Designing an antibody Fv against a PPC domain-containing protein

The target is a PPC domain-containing protein from Alcaligenaceae.

Target sequence: MTDKIECGRVGRIVTARLMCNDDLVTGIEDACVKYGINRAFVKSGLGSLFRTSLMQNEGAHAKTIEVSGFAVEVLSLNGEIELAPATQTPVARLYGIVADNQGTVFAGRFVKSEAPVCVTVEVVIQEWIASDERYG

Starting Fv, with its heavy chain (HC) and light chain (LC) each numbered sequentially: VH: QVQLKQSDAELVKPGASVKISCKASGYLFDNYTSHWVKQKPEQGLDWIGYIILKNLDIKYNEKFKDKVTLTADKSSSTASMHLNSLTSEDSAVYFCKRTRMHLEYWGQGTTLTVSS VL: DILMTQSHKFMSTSVGDRVSITCKASQDISTYLAWYQQKPGRSPKVLIYSASRRYTGVPDRFTGSGSGTDFTLTISNVQSEDLTDYFCQQYYTDTLTFGVGTKLELK

Modelled complex:
């Protein structure tokens, strides 16, 4: 039962401010490169995008939707960051909820390079430091 | 100021085996991934495989998996590539590369000549 | 495997010119693309990572662009030392592949 449970601690908590025309996904990955973060959770994000693409469902039923308008508001952002084995660079898998300029709500996984920041997006990144110690 | 030093050029007979080494001159974090790349004269680069120094996980390019064995020694920061059952098709320059967080370090290359 | 195609094996240019080298991926690789320079008898040297980002110490005249499947390395104000080989490489998957290279020659 313990093989599925991983203990660890919070390392650094990084707040990152993504600027106009930064990509939401690559901007978060870049912040992790800058601070040398190997593994992390994205705990929040608030701000606006010019547009975004969201992947909905998985596998054979996966589809991508486009959310556009003058400003697409980020209402919820969460995800995880792990190193790609070949490059040892951070890769972010980000999920969230956005609203278009009509107030319609959409949810899904943010597609890399398809989420340009409009004004800013403020992001909280929580580094995870794994421990193999069960008692300590 | 990390430099990768590869072992010297080798001249070997067909059917033999060879080991090419790649040693870092400074301390590297064991989160680096060590790659090997093959280049024949006037040809492009052919990725052989990688080994992750922290956990020794390996991935091979399928076309090299029966030819090559990758190993690493974390304490000496040395990665090694063993080539077996050598033929003239294995004659090439072999490069090691290490990478982490967009940092890249390349060895100088090791020329392998398989002569019958 | 993701095939990386550089359509021109050779390109001719003059010192001071602008030249663009292209690379096409067989599938969408987002921005997970690097450009390498290799001089004769030397190991490859990374110029560009993440499709458009210059590696430390790379002159401003080297510019990378593109995303998805189509990528371009542009060299403005070509210098004599730039007349060598250029390779693209994808790292979208853990199975890395290189383009065959483009040799830049003096016209």
């Amino acid at each position: 039962m313990t093989d599925k449970i991983e203990c660890g601690r919070v390392g650094r908590i990084v707040t990152a401010r993504l600027m106009c025309n930064d990509d939401l996904v690559t901007g978060i990955e870049d912040a992790c490169v800058k601070y040398g973060i190997n593994r992390a959770f994205v705990k929040s994000g608030l701000g606006s995008l010019f547009r975004t693409s969201l992947m909905q469902n998985e596998g054979a039923h996966a589809k991508t939707i486009e959310v556009s308008g003058f400003a697409v508001e980020v209402l919820s952002l969460n995800g995880e960051i792990e190193l790609a084995p070949a490059t040892q660079t951070p890769v972010a898998r980000l999920y969230g909820i956005v609203a278009d300029n009509q107030g319609t709500v959409f949810a899904g996984r943010f597609v890399k390079s398809e989420a340009p920041v409009c004004v800013t997006v403020e992001v909280v990144i929580q580094e995870w430091i794994a421990s193999d110690e069960r008692y300590g | 100021q990390v430099q990768l030093k590869q072992s010297d050029a080798e001249l070997v007979k067909p059917g033999a085996s060879v080991k090419i080494s790649c040693k870092a001159s400074g301390y590297l974090f064991d989160n680096y991934t060590s790659h090997w790349v093959k280049q024949k004269p006037e040809q492009g680069l052919d990725w052989i495989g990688y080994i992750i120094l922290k956990n020794l996980d390996i991935k091979y390019n399928e076309k090299f998996k029966d030819k090559v064995t990758l190993t690493a020694d974390k304490s000496s920061s040395t990665a090694s590539m063993h080539l077996n059952s050598l033929t003239s098709e294995d004659s090439a320059v072999y490069f090691c590369k290490r990478t982490r967080m967009h940092l890249e370090y390349w060895g100088q290359g090791t020329t392998l000549t398989v002569s019958s | 495997d993701i095939l990386m195609t550089q359509s021109h094996k050779f390109m001719s240019t003059s010192v001071g010119d602008r030249v663009s080298i292209t690379c096409k991926a067989s599938q969408d690789i987002s921005t997970y693309l690097a450009w390498y320079q290799q001089k004769p008898g030397r190991s490859p040297k990374v110029l560009i990572y993440s499709a458009s980002r210059r590696y430390t110490g790379v002159p401003d005249r080297f510019t990378g662009s593109g995303s998805g499947t189509d990528f371009t390395l542009t060299i403005s104000n070509v210098q004599s030392e730039d007349l060598t080989d250029y390779f693209c490489q994808q790292y979208y998957t853990d199975t890395l592949t290189f383009g065959v290279g483009t040799k830049l020659e003096l016209k």

All structures and changes in binding described here are computed predictions, and none has been measured.

1. What does LC Tyr91→Phe do to the strength of the complex? Result: It is predicted to weaken it. In CDR-L3, either ring rests against Thr87 in a target loop, and the mutant even adds contacts from LC Tyr32 to target Val91 and from LC Leu96 to target Ala86. The contacts therefore do not explain the cost of removing the hydroxyl. The starting design remains the current lead.

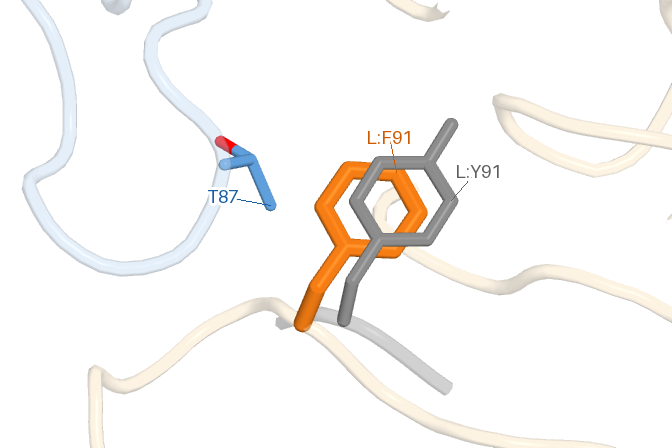
LC Tyr91→Phe beside target Thr87, with the old side chain in gray, the new one in orange and target residues in blue. Each close-up shows one of several predicted models, with close polar atoms joined by dashes; the description keeps to bonds found in a majority of the models.

2. Is the HC His102→Tyr mutant a stronger or weaker binder than the current lead? Result: Stronger, by prediction. This CDR-H3 position lies against Val33 in a target helix and Thr89 in a target strand, both before and after the mutation. Tyrosine's larger, less polar ring probably covers the methyl groups of those residues better than histidine's does. The mutant becomes the current lead.

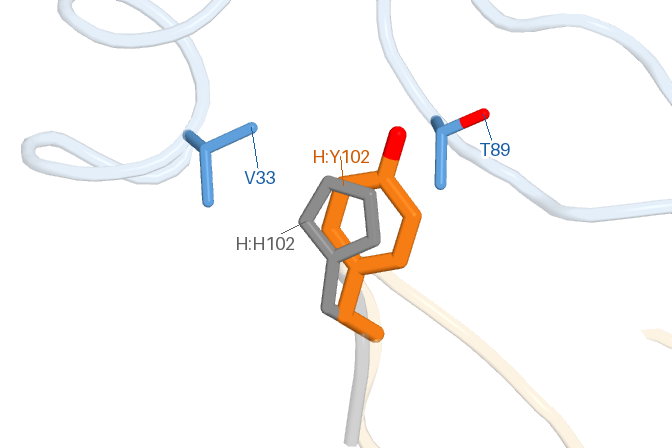
HC His102→Tyr with target Val33 and Thr89.

3. Would LC Tyr32→Asp be considered an affinity-maturing change? Result: Yes, it is predicted to mature affinity. In the current lead, this CDR-L1 tyrosine leans on Lys112 in a target loop, whereas aspartate forms a salt bridge with that lysine. Pairing opposite charges may help, but so may simply removing a bulky ring, and this mutant alone cannot separate the two. LC Asp32 is carried forward alongside HC Tyr102.

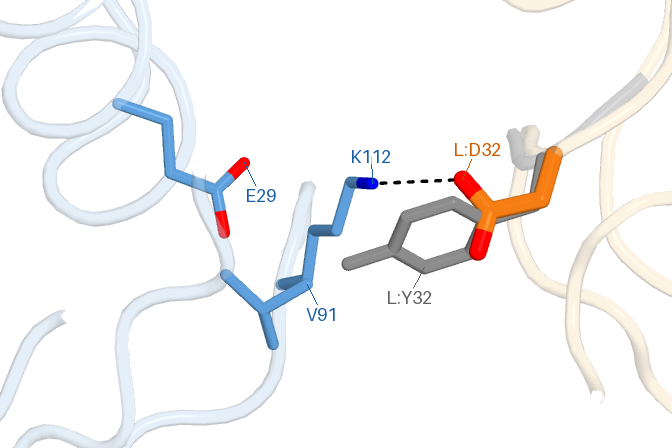
LC Tyr32→Asp with target Glu29, Val91 and Lys112.

4. What does HC Tyr102→Leu do to the strength of the complex? Result: It weakens the modelled complex. Leucine still lies against target Thr89 but gives up the contact that tyrosine makes with target Val33. Being hydrophobic seems insufficient here, perhaps because it takes a broad, flat ring to span the helix and the strand. The current lead keeps its tyrosine.

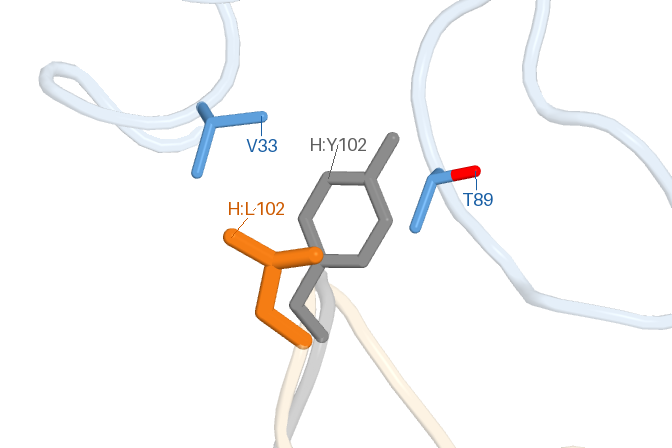
HC Tyr102→Leu with target Val33 and Thr89.

5. Is the HC Thr33→Ile mutant a stronger or weaker binder than the current lead? Result: Much weaker, according to the prediction. This CDR-H1 threonine sits against target Ala86 and hydrogen-bonds to the backbone of target Pro85 and to target Gln88. With isoleucine, no reliable bound arrangement emerges, so its contacts cannot be described. A plausible inference is that the larger side chain does not fit so close to the target loop. Threonine stays.

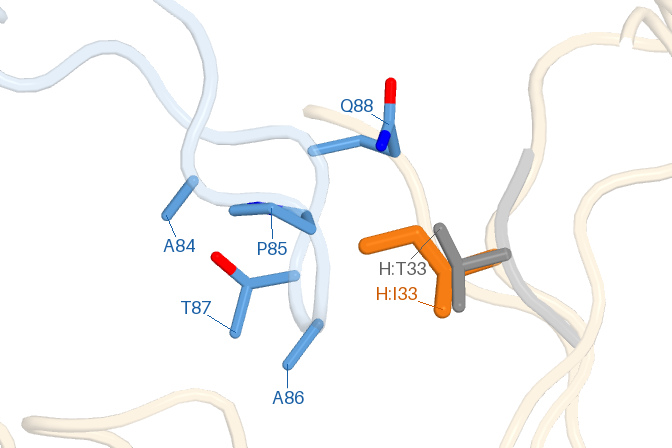
HC Thr33→Ile, overlaid on the earlier design's pose, with target residues Ala84 through Gln88.

6. Would HC Arg100→Thr be considered an affinity-maturing change? Result: No, it erodes predicted affinity. From CDR-H3, arginine hydrogen-bonds to Asn38 in a target loop and lies along target Gln88. Threonine only grazes target Thr87 and Gln88, and the neighbouring HC Met101 loses touch with target Leu83. The short side chain probably cannot reach across to the asparagine. The mutation is dropped.

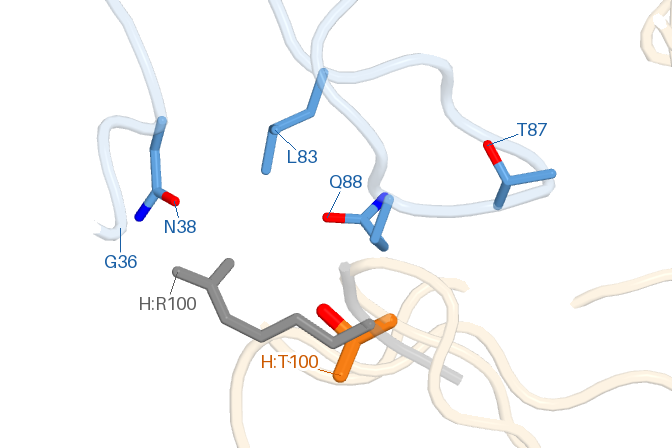
HC Arg100→Thr with target Asn38, Leu83, Thr87 and Gln88.

7. What does HC Tyr102→Ser do to the strength of the complex? Result: It is predicted to weaken it greatly. Where tyrosine covers target Val33 and Thr89, serine makes no lasting contact. HC Arg100 also loses its hydrogen bond to target Asn38, and HC Met101 leaves target Leu83, although it gains a backbone hydrogen bond with target Thr87. These shifts suggest that the ring helps seat the rest of CDR-H3. The current lead is unchanged.

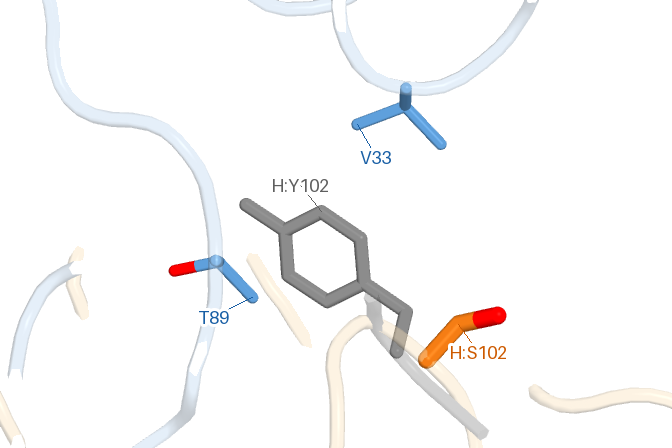
HC Tyr102→Ser with target Val33 and Thr89.

8. Is the LC Ser30→Thr mutant a stronger or weaker binder than the current lead? Result: Neither, as the prediction puts the two about on par. This CDR-L1 serine only brushes target Lys112 and Ser113, and threonine only brushes the lysine. At the rim of the interface, an extra methyl group apparently has little to gain or disturb. Serine is retained.

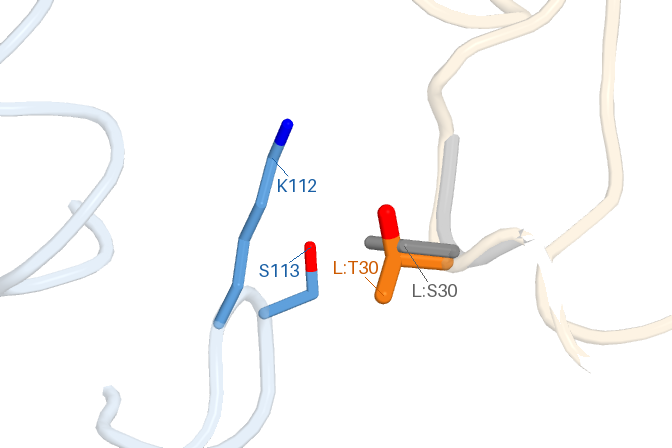
LC Ser30→Thr with target Lys112 and Ser113.

9. Would HC Tyr102→Asn be considered an affinity-maturing change? Result: No, it sharply erodes computed affinity. Asparagine makes only glancing contact with target Val33 and no longer rests on target Thr89. HC Met101 picks up backbone hydrogen bonds to target Thr87 and Thr89 but loses its contact with target Leu83. The new bonds do not appear to make up for the lost packing, for which a small polar amide is poorly suited. Tyrosine stays.

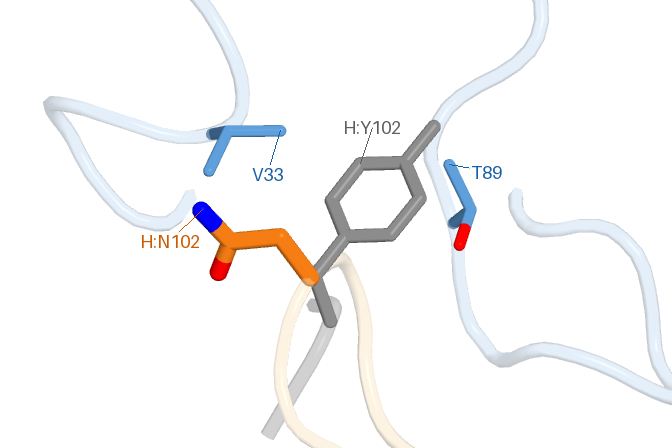
HC Tyr102→Asn with target Val33 and Thr89.

10. What does HC Tyr102→Ile do to the strength of the complex? Result: It greatly weakens the predicted complex. Isoleucine holds on to neither target Val33 nor Thr89. HC Arg100 loses its hydrogen bond to target Asn38, and HC Met101 parts from target Gly36 and Leu83 while gaining a backbone hydrogen bond with target Thr87. Isoleucine is as hydrophobic as leucine, so shape is the likelier problem: branching next to the backbone may suit this loop badly. The mutant is set aside.

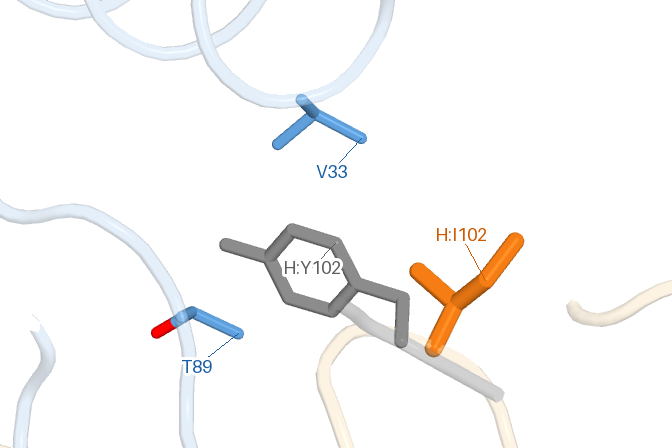
HC Tyr102→Ile with target Val33 and Thr89.

11. Is the LC Asp32→Thr mutant a stronger or weaker binder than the current lead? Result: Neither, with predicted binding about the same. The salt bridge to target Lys112 disappears, and threonine only skims the lysine. This suggests that the earlier gain at this position owes less to charge than to replacing tyrosine with something small and polar. An exposed salt bridge often contributes little, because water competes for both partners. The current lead keeps aspartate.

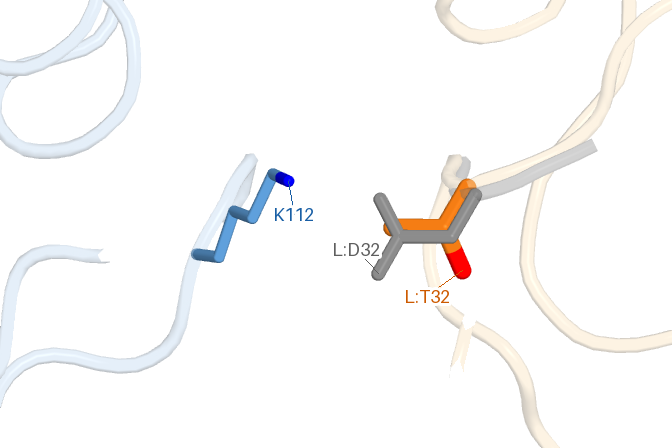
LC Asp32→Thr with target Lys112.

12. Would HC Thr33→Trp be considered an affinity-maturing change? Result: No, it is expected to erode affinity severely. The mutation replaces the threonine that meets target Pro85, Ala86 and Gln88 with the largest side chain of all. As with isoleucine, the mutant has no trustworthy bound structure. Crowding against the target loop is again a reasonable guess, though there are no dependable contacts to confirm it. Threonine remains.

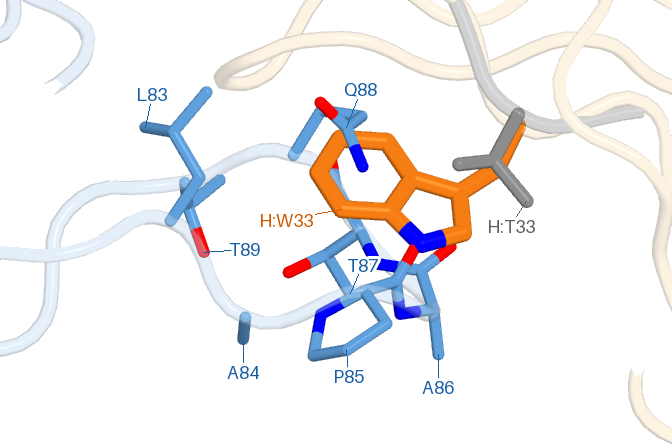
HC Thr33→Trp, overlaid on the earlier design's pose, with target residues Leu83 through Thr89.

13. What does HC Arg100→Tyr do to the strength of the complex? Result: It strengthens the modelled complex. Tyrosine preserves arginine's hydrogen bond to target Asn38 and its contact with target Gln88, and it also presses against Asn38 itself and against Leu83 in a target strand. A long ring with a polar tip seems to suit this mixed polar and hydrophobic patch, and no positive charge appears to be needed. HC Tyr100 joins HC Tyr102 and LC Asp32 in the current lead.

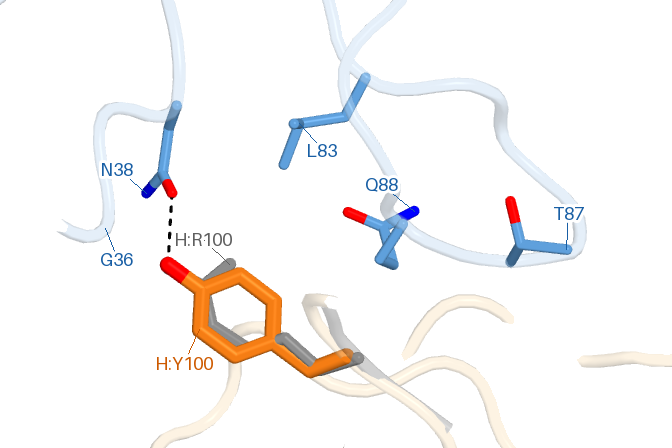
HC Arg100→Tyr with target Asn38, Leu83, Thr87 and Gln88.

14. Is the HC Thr33→Ala mutant a stronger or weaker binder than the current lead? Result: Neither, since the two are computed to be about level. Alanine gives up threonine's hydrogen bonds and only lightly touches target Pro85, Ala86 and Gln88, while HC Met101 loses contact with target Leu83. Taken with the isoleucine and tryptophan mutants, this implies that small size matters more here than hydrogen bonding. With nothing gained, threonine is kept.

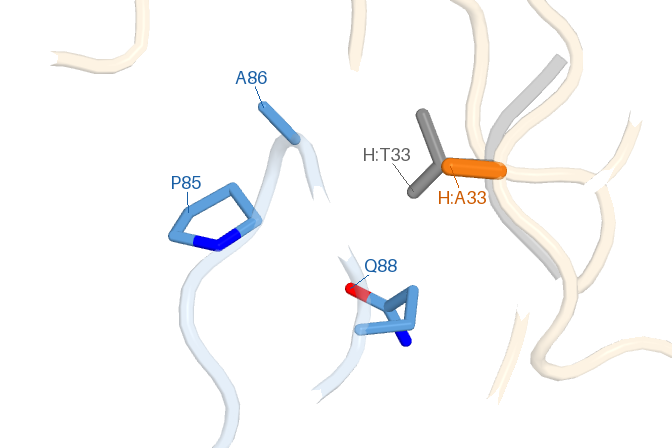
HC Thr33→Ala with target Pro85, Ala86 and Gln88.

15. Would LC Thr95→Tyr be considered an affinity-maturing change? Result: No, predicted affinity stays flat. Although the position belongs to CDR-L3, neither threonine nor tyrosine makes sustained contact with the target. An aromatic ring presumably helps only where it has a surface to rest on. The mutation is not carried forward.

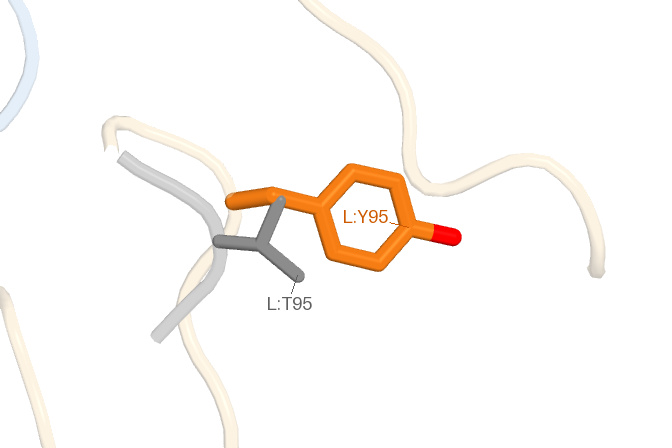
LC Thr95→Tyr, with no target residue near enough to be drawn.

16. What does HC Asn31→Gly do to the strength of the complex? Result: Nothing notable in the prediction. This CDR-H1 asparagine has only marginal contact with target Asn38 and Gln88, and glycine keeps a faint contact with Gln88. Since the whole side chain can go with little effect, it probably contributes little to the interface. The current lead retains asparagine.

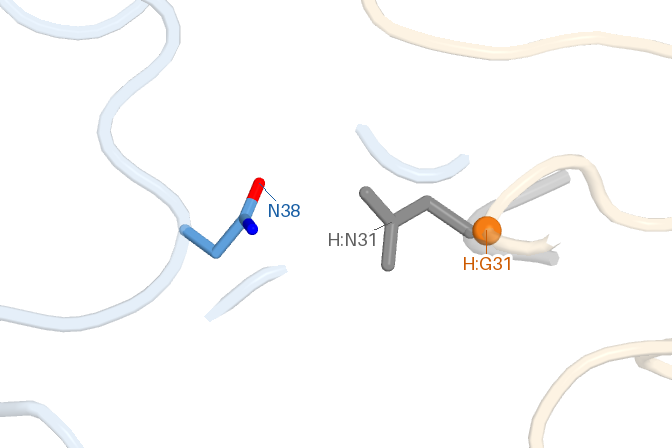
HC Asn31→Gly with target Asn38.

17. Is the HC Tyr100→His mutant a stronger or weaker binder than the current lead? Result: Weaker, as modelled. Histidine still lies against target Gln88 but loses tyrosine's hydrogen bond to target Asn38 and its packing against Asn38 and Leu83. Like threonine, it is probably too short, whereas arginine and tyrosine both reach the asparagine. Tyrosine stays.

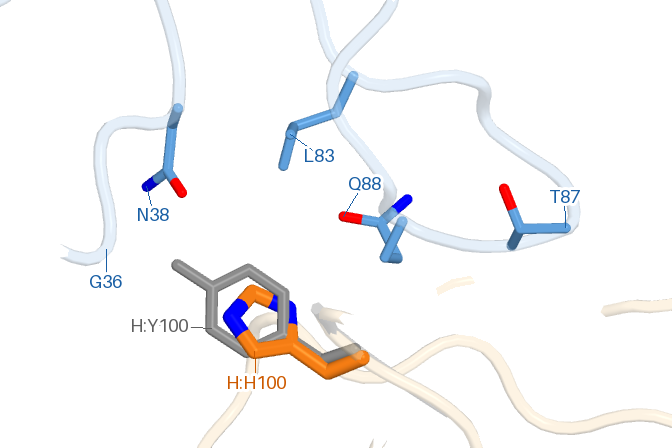
HC Tyr100→His with target Asn38, Leu83, Thr87 and Gln88.

The best design overall is mutant 13, which carries HC Arg100→Tyr, HC His102→Tyr and LC Tyr32→Asp. It is predicted to bind far better than the starting Fv, and its interface is modelled with confidence.

Final sequence: VH: QVQLKQSDAELVKPGASVKISCKASGYLFDNYTSHWVKQKPEQGLDWIGYIILKNLDIKYNEKFKDKVTLTADKSSSTASMHLNSLTSEDSAVYFCKRTYMYLEYWGQGTTLTVSS VL: DILMTQSHKFMSTSVGDRVSITCKASQDISTDLAWYQQKPGRSPKVLIYSASRRYTGVPDRFTGSGSGTDFTLTISNVQSEDLTDYFCQQYYTDTLTFGVGTKLELK

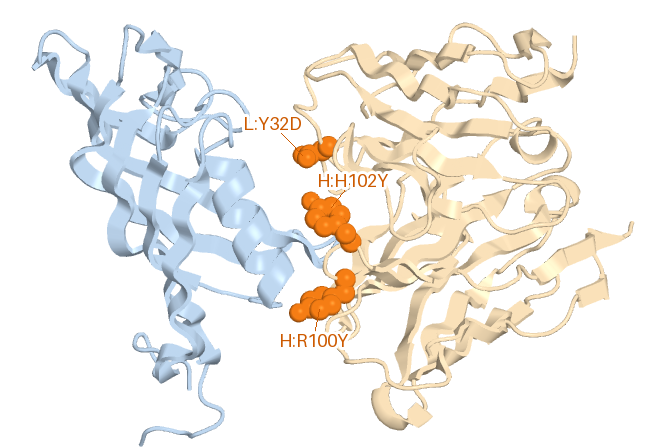
The whole final complex, with the target in pale blue, the binder in pale orange and the side chains that differ from the start as orange spheres.

What does this target want from a binder? The predictions favor a CDR-H3 with a tyrosine on each side of HC Met101. HC position 100 does best with a long side chain that can hydrogen-bond to target Asn38 while covering target Leu83 and Gln88. HC position 102 does best with a broad aromatic ring across target Val33 and Thr89. Between them, the methionine, which no mutant alters, nestles against target Val33, Gly36, Ile37, Leu83 and Pro90 and forms a backbone hydrogen bond with target Gln88.

The target loop from Pro85 to Thr87 is held by HC Thr33, His35, Tyr50, Ile52 and Thr99, together with LC Tyr91 and Asp94. Here the predictions favor a small residue at HC position 33, either threonine or alanine, and tyrosine over phenylalanine at LC position 91. Opposite target Lys112, they favor a small polar residue at LC position 32, with aspartate and threonine about equal. LC Arg53 forms a salt bridge with target Asp30, though its worth is untested.

The predictions argue against bulk at HC position 33, shorter side chains at HC position 100, and aliphatic or small polar replacements at HC position 102. The mutations tried at LC positions 30 and 95 and HC position 31, which have little or no contact with the target, leave predicted binding about where it was.